# A nanobody against a RelE/ParE family toxin

The site posed a problem of mixed chemistry: a largely helical surface where leucines and tryptophans lay beside acidic and basic side chains. A binder had to cover the greasy parts while leaving the charges with partners or water. The target was a type II toxin-antitoxin system RelE/ParE family toxin from Methylocystis sp. MJC1, and the binder was a 118-residue nanobody. All structures and binding changes here were predicted by a computational model, not observed in experiments.

Target sequence: MSDHKLRLFWSPESEADLLDIWGEGARRFSTEIADTHLRDIHAAANRLIEHPFLSRQRDELRPGVRSIVVYPTVLFCRVAVDAVEVVRVLDGRRDLPTVFSTES

Starting nanobody: EVQLVESGGGLVQPGGSLRLSCAASDYSISDFTVGWYRQAPGKGREFVAAISRLGGTKYADSVKGRFTISRDNSKNTVYLQMNSLRAEDTAVYYCAALDTDDGFKAYWGQGTQVTVSS

In silico complex, binder last:
């Protein structure tokens, strides 16, 4: 399995999510804490390109969506033939069904 | 290290317009995903608009149809055109830039004040 590796892509929405998470963490706590959380999110995403089935299937939110927790956030992705595409990164205490039902 | 500089803030009457600018020192800003955020006194920082490296745009619902984010590569600048301004748009506006290719680095400007009042 070491010679089969998916590419990692971040959707525009997920990049906006990352900026928002980072900015709120920097404001509330510190840039150091915010940077650490951003690195933790990135590390989780990289584990998914090695082991995509670590993510949990979340078809109830949107067909084909999977998730992995990076407390307190949840990374949402799709696994395509050649890539893991991160579609959202959201605070896990939000009303997730409502968020996905209003998003495209 | 990337340094972001916002400009173009000021005092404007309701219904007026302003154009904010975000520039990066010594780097091509077109290589980043860039967002605009705002923070009113006593409130949390809120997403306003973003432009991806490939030019895709996203807007907060509260500004759709009034604000436009864009790039001008000849000036190494990302703009936020704000039309039909309202009192609730009063805030400090910050640009932020994100590099998702390597290291996951984010950068924050110092902010520019926008005040909408009679």

Numbering runs sequentially along each chain rather than following an antibody scheme. Each candidate carried one nanobody mutation and was compared with the working design, the best so far. Residues belong to the nanobody unless assigned to the target.

## CDR3 and the hydrophobic patch

The first candidate carried L98Y, replacing a CDR3 leucine that rested against target E15, L18 and L19. When it was introduced into the starting design, predicted binding was greatly weakened, and the mutation was dropped. The model could not place this variant with confidence, so no new contacts could be read. A rigid ring with a polar tip may have been too much for the space.

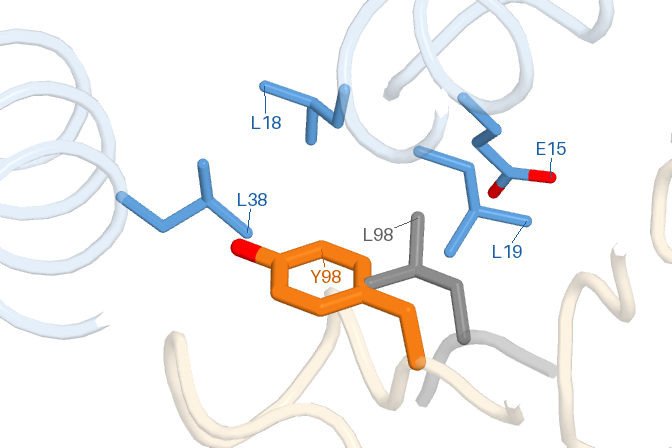
L98Y near target E15, L18, L19 and L38, with the old side chain in gray, the new one in orange and target residues in blue. Each close-up shows one of several predicted models, with close polar atoms joined by dashes; the discussion ignores those that don't recur across predictions.

A106G removed a CDR3 methyl group that lay against target W22. The predicted binding verdict was favorable, and this became the working design. The G106 backbone hydrogen-bonded to target D35, K105 also reached that aspartate, and L98 gained contact with target W22 and L38. Meanwhile T100 lost its hydrogen bond to target E15, and F104 left target W10 and L18. Glycine's flexibility probably let the loop settle differently, with gains that outweighed the losses.

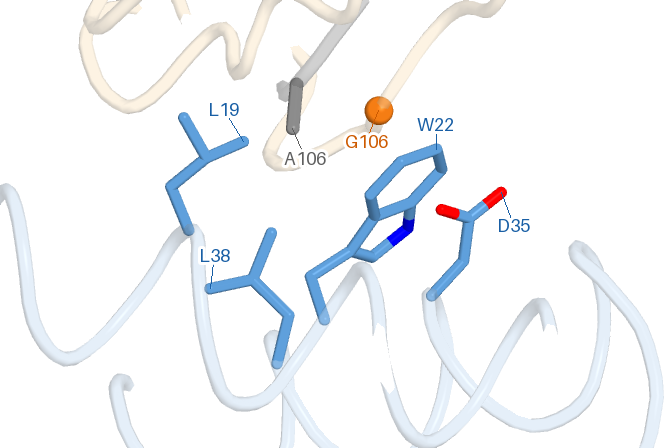
A106G with target L19, W22, D35 and L38.

L98E put a carboxylate in place of the leucine, now nestled among target L18, L19, W22 and L38. Where this change was made, modelled affinity fell steeply, so leucine stayed. The glutamate kept only target L19 and L38, and burying its charge there was probably costly. Together with the tyrosine result, this suggested a need for a compact, nonpolar side chain.

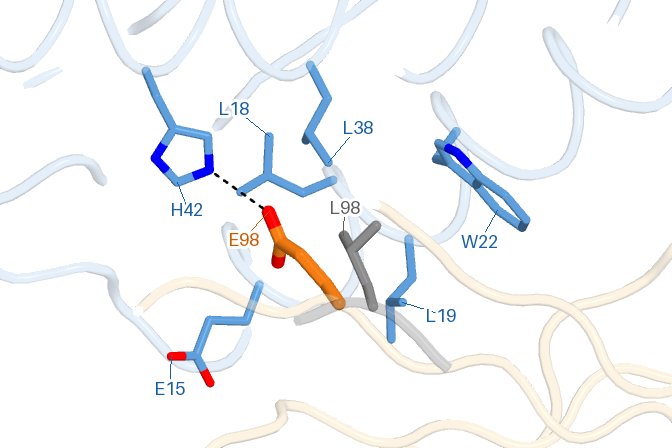
L98E with target E15, L18, L19, W22, L38 and H42.

## Around the three loops

L54A shortened a CDR2 leucine that leaned on target P12. The variant was judged inconsequential for predicted binding and was not kept. Alanine only grazed the proline, suggesting that this contact had contributed little.

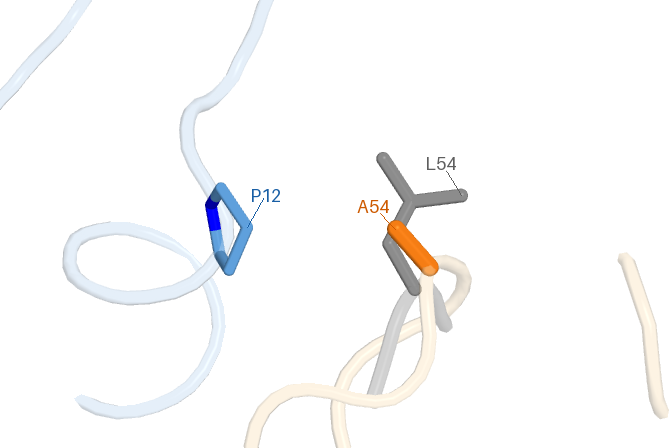
L54A beside target P12.

G35P replaced a CDR1 glycine that just brushed target L19. Following the mutation, predicted binding was sharply reduced, and glycine was retained. No reliable binding arrangement emerged. So faint a contact did not explain the loss; more likely proline, with its constrained backbone and missing amide hydrogen, disturbed the nanobody strand that runs through this position.

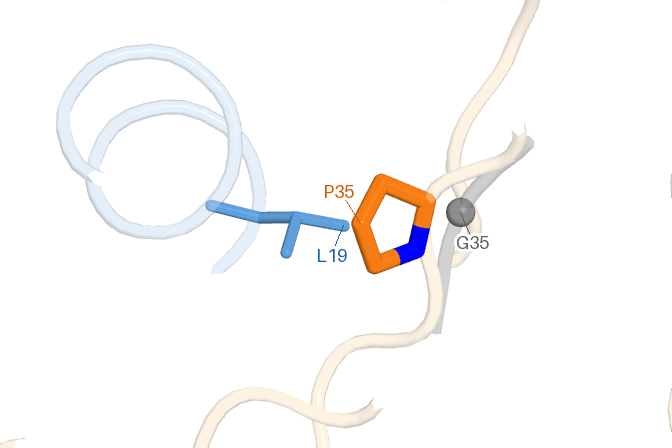
G35P, overlaid on the earlier design's pose, near target L19.

F104L exchanged a CDR3 ring lying against target L38, R39 and H42 for a branched aliphatic side chain. When it entered the working design, predicted binding was left essentially unchanged, and phenylalanine stayed. Leucine held on to target R39 and H42 but not L38, while the backbones of L104 and G103 hydrogen-bonded to that arginine. These bonds may have offset the lost packing.

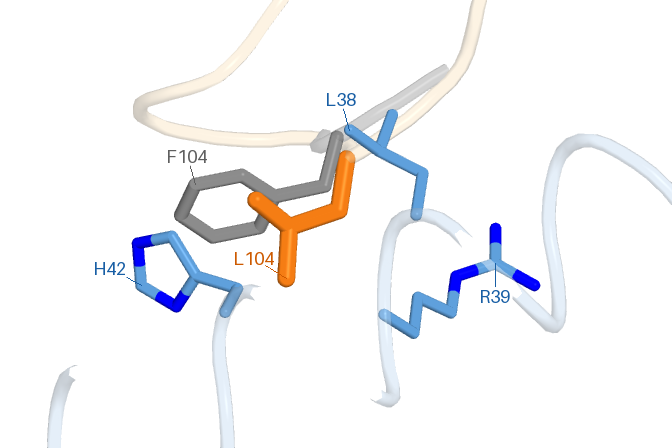
F104L with target L38, R39 and H42.

## CDR2 and the acidic helix face

R53N replaced an arginine that lay along target E15, forming both a salt bridge and a backbone hydrogen bond with it. The computed verdict on binding was unfavorable, so arginine remained. Asparagine scarcely reached the glutamate. Being short and neutral, it presumably could not replace a long, positive partner for that carboxylate.

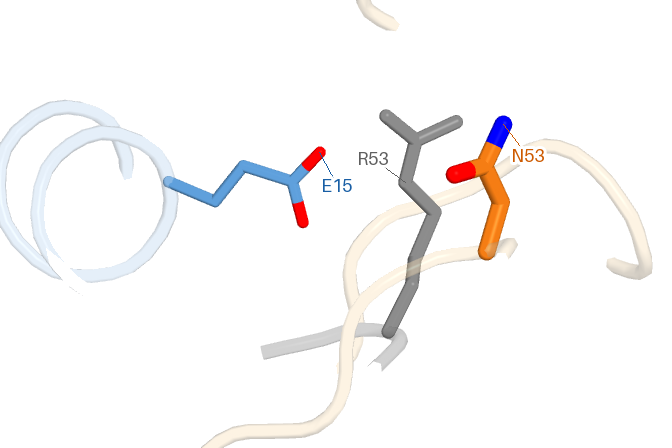
R53N beside target E15.

L54R put a charged side chain where leucine met target P12. With this mutation, expected affinity was preserved, and the working design stood. Arginine traded the proline contact for a hydrogen bond to the backbone of target W10. Since alanine had also been tolerated, position 54 looked like a permissive edge of the interface.

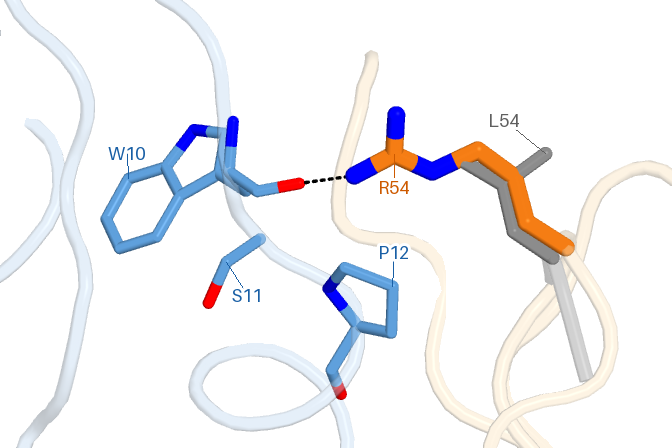
L54R with target W10, S11 and P12.

A50E enlarged and charged an alanine that made only glancing contact with target L19. The model rated it detrimental to binding, and it was discarded. The glutamate pressed against target A16 and sat close to the like charge of target D20. S52 lost its packing on target P12 and E15, and R53 lost its backbone hydrogen bond to that glutamate. T100 regained its bond to target E15 and F104 returned to target W10, but repulsion and a displaced CDR2 probably counted for more.

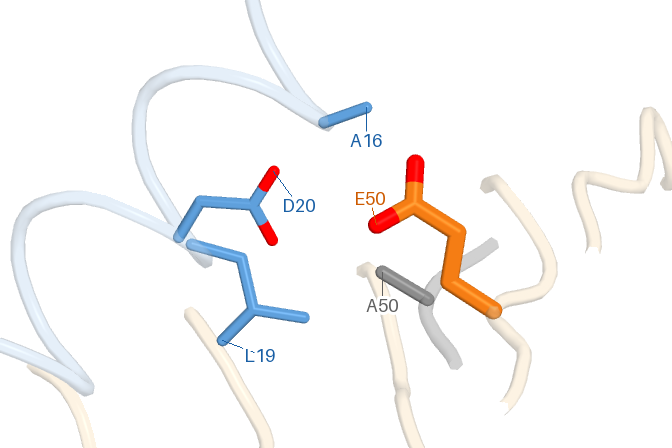
A50E with target A16, L19 and D20.

S52G stripped away a small side chain that touched target P12 and E15. Afterwards predicted binding was about the same, and serine was kept. Glycine retained only a trace of contact with target E15, so the serine's packing appeared to be dispensable.

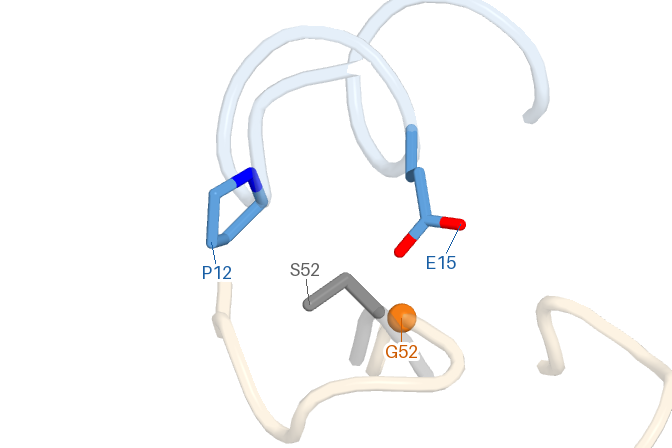
S52G with target P12 and E15.

## CDR3 and its CDR1 neighbor

G103L added bulk to a CDR3 glycine at the fringe of target R39. Once it was introduced, modelled binding was essentially unchanged, and it was not carried forward. Leucine was just as marginal a neighbor of the arginine, and probably found no surface to cover.

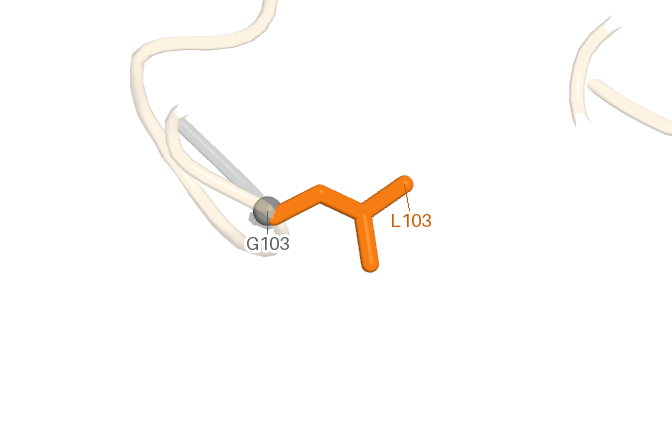
G103L, with no target residue close enough to be drawn.

V34I lengthened a CDR1 valine that hardly met target L19. The predicted binding verdict was neutral, and valine stayed. Isoleucine made no fuller contact, perhaps because this side chain faced the nanobody's own core. A hydrogen bond appeared between the G103 backbone and target R39, without evident benefit.

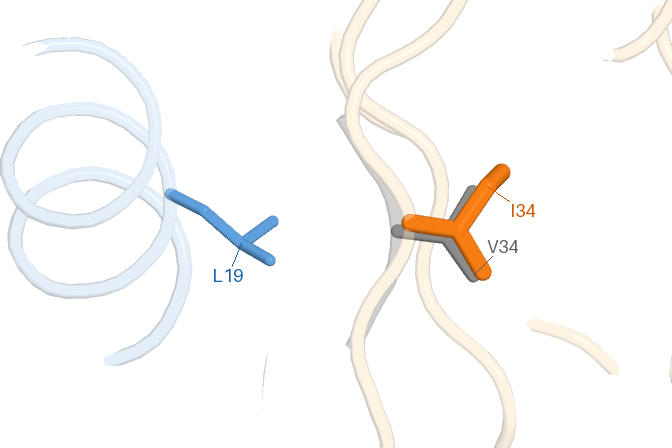
V34I near target L19.

F104I placed a beta-branched side chain where phenylalanine met target L38, R39 and H42. Here computed affinity held steady, and the working design was unchanged. Isoleucine kept those neighbors, the backbones of I104 and G103 hydrogen-bonded to target R39, and K105 formed a salt bridge with target D35. As with leucine, the ring seemed replaceable, and extra polar contacts brought no clear gain.

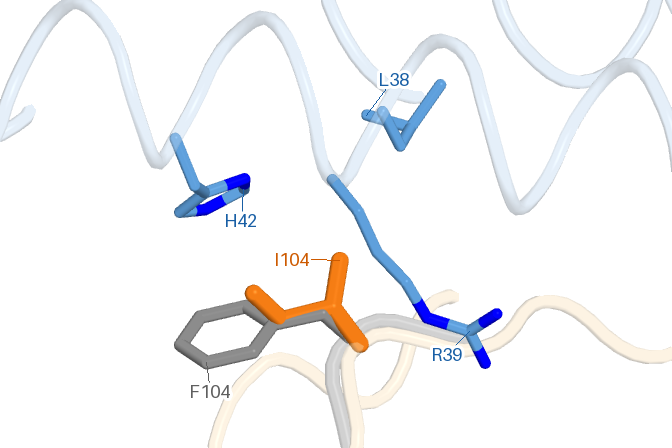
F104I with target L38, R39 and H42.

G106L put a large hydrophobic side chain on the glycine whose backbone bonded to target D35. The variant was predicted to be strongly beneficial for binding and became the working design. Leucine gave up that bond and settled against target W22. Framework residues Y37 and R45 also closed on the tryptophan, and R45 formed a backbone-to-backbone hydrogen bond with target R27. L98 released target W22 and L38, and K105 left target D35.

Size alone could not explain this position, since glycine had outperformed alanine. A plausible reading was that glycine allowed an alternative loop arrangement, whereas leucine covered the tryptophan far better than alanine had and helped bring the framework against it.

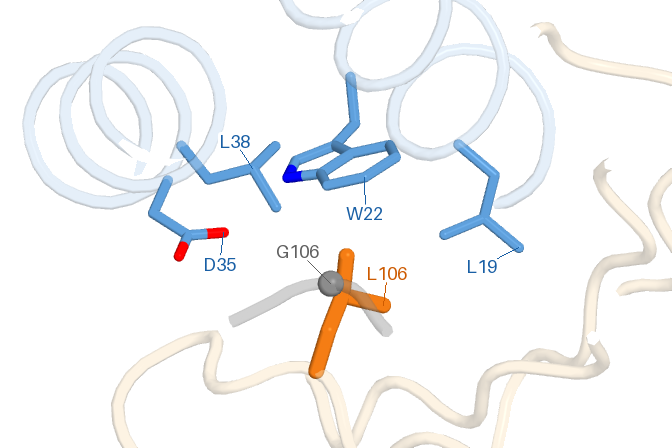
G106L with target L19, W22, D35 and L38.

V34M offered a longer, flexible side chain where valine still only skimmed target L19. Following this change, predicted binding was effectively unaltered, and valine remained. Methionine gained no more contact than isoleucine had, consistent with a position that contributed little directly to the interface.

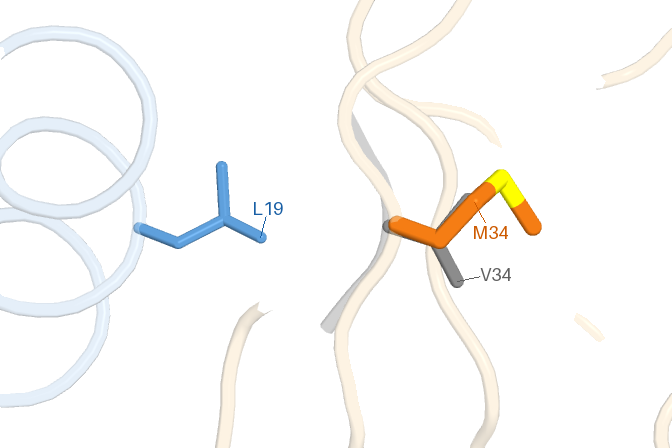
V34M near target L19.

F104I was tested with L106 in place, the phenylalanine now lying against target W10, L18, L38 and H42. When it was introduced, predicted binding stayed essentially level, and it was not adopted. Isoleucine touched the same residues. Elsewhere R53 hydrogen-bonded to the backbone of target W10, and L98 and T100 met target E15. In exchange, A50 left target A16, S52 left target E15, and R53 lost its backbone bond to that glutamate. The shifts apparently balanced, and an aliphatic side chain again seemed sufficient.

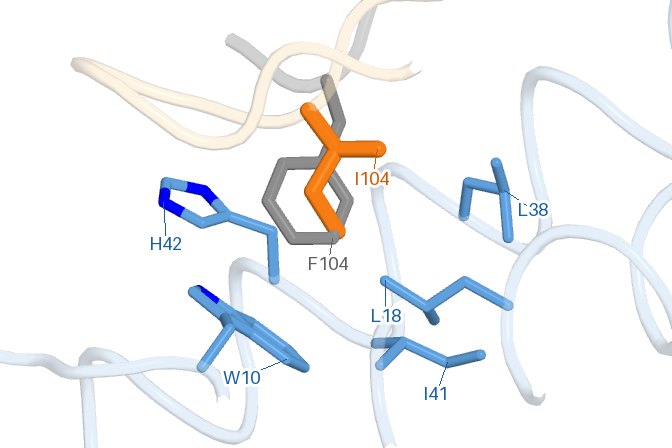
F104I with target W10, L18, L38, I41 and H42.

## The interface as a whole

The best design overall differed from the start only by A106L, reached by way of glycine. It was predicted to bind far better than the starting nanobody, and its interface was modelled with confidence.

Final nanobody: EVQLVESGGGLVQPGGSLRLSCAASDYSISDFTVGWYRQAPGKGREFVAAISRLGGTKYADSVKGRFTISRDNSKNTVYLQMNSLRAEDTAVYYCAALDTDDGFKLYWGQGTQVTVSS

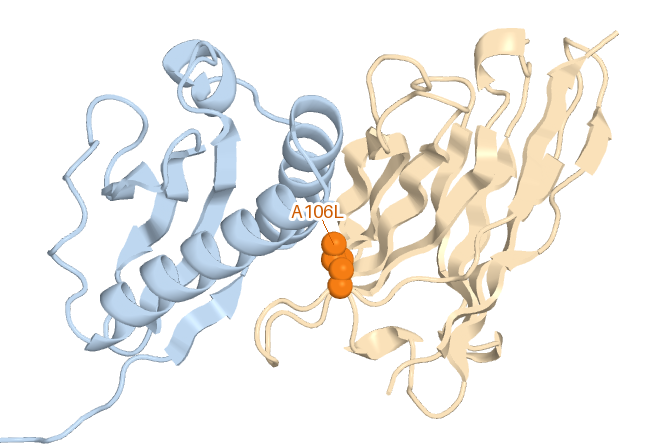
The final complex, with the target in pale blue, the nanobody in pale orange and the side chain that differs from the start as orange spheres.

The predictions favored hydrophobic cover along the target helix bearing L18, L19 and W22. Leucine suited position 106, where it joined Y37, R45 and W108 around target W22. Leucine also suited position 98, against target L18 and L19. Position 104 covered target W10, L18, L38 and H42 about equally well with phenylalanine or isoleucine.

Around that patch, the predictions favored a long, positive side chain at position 53 to pair with target E15, which also accepted a hydrogen bond from T33. K58 formed salt bridges with target D17 and D20, although it lay near the like charges of target R88 and R94. Neither T33 nor K58 was varied, so their importance remained untested. Positions 34, 52, 54 and 103 tolerated the substitutions tried without gaining from them.

The changes to avoid, by these predictions, were tyrosine or glutamate at 98, proline in place of G35, a short neutral replacement for R53, and an acid at 50, where small, uncharged alanine fitted better beside target A16, L19 and D20.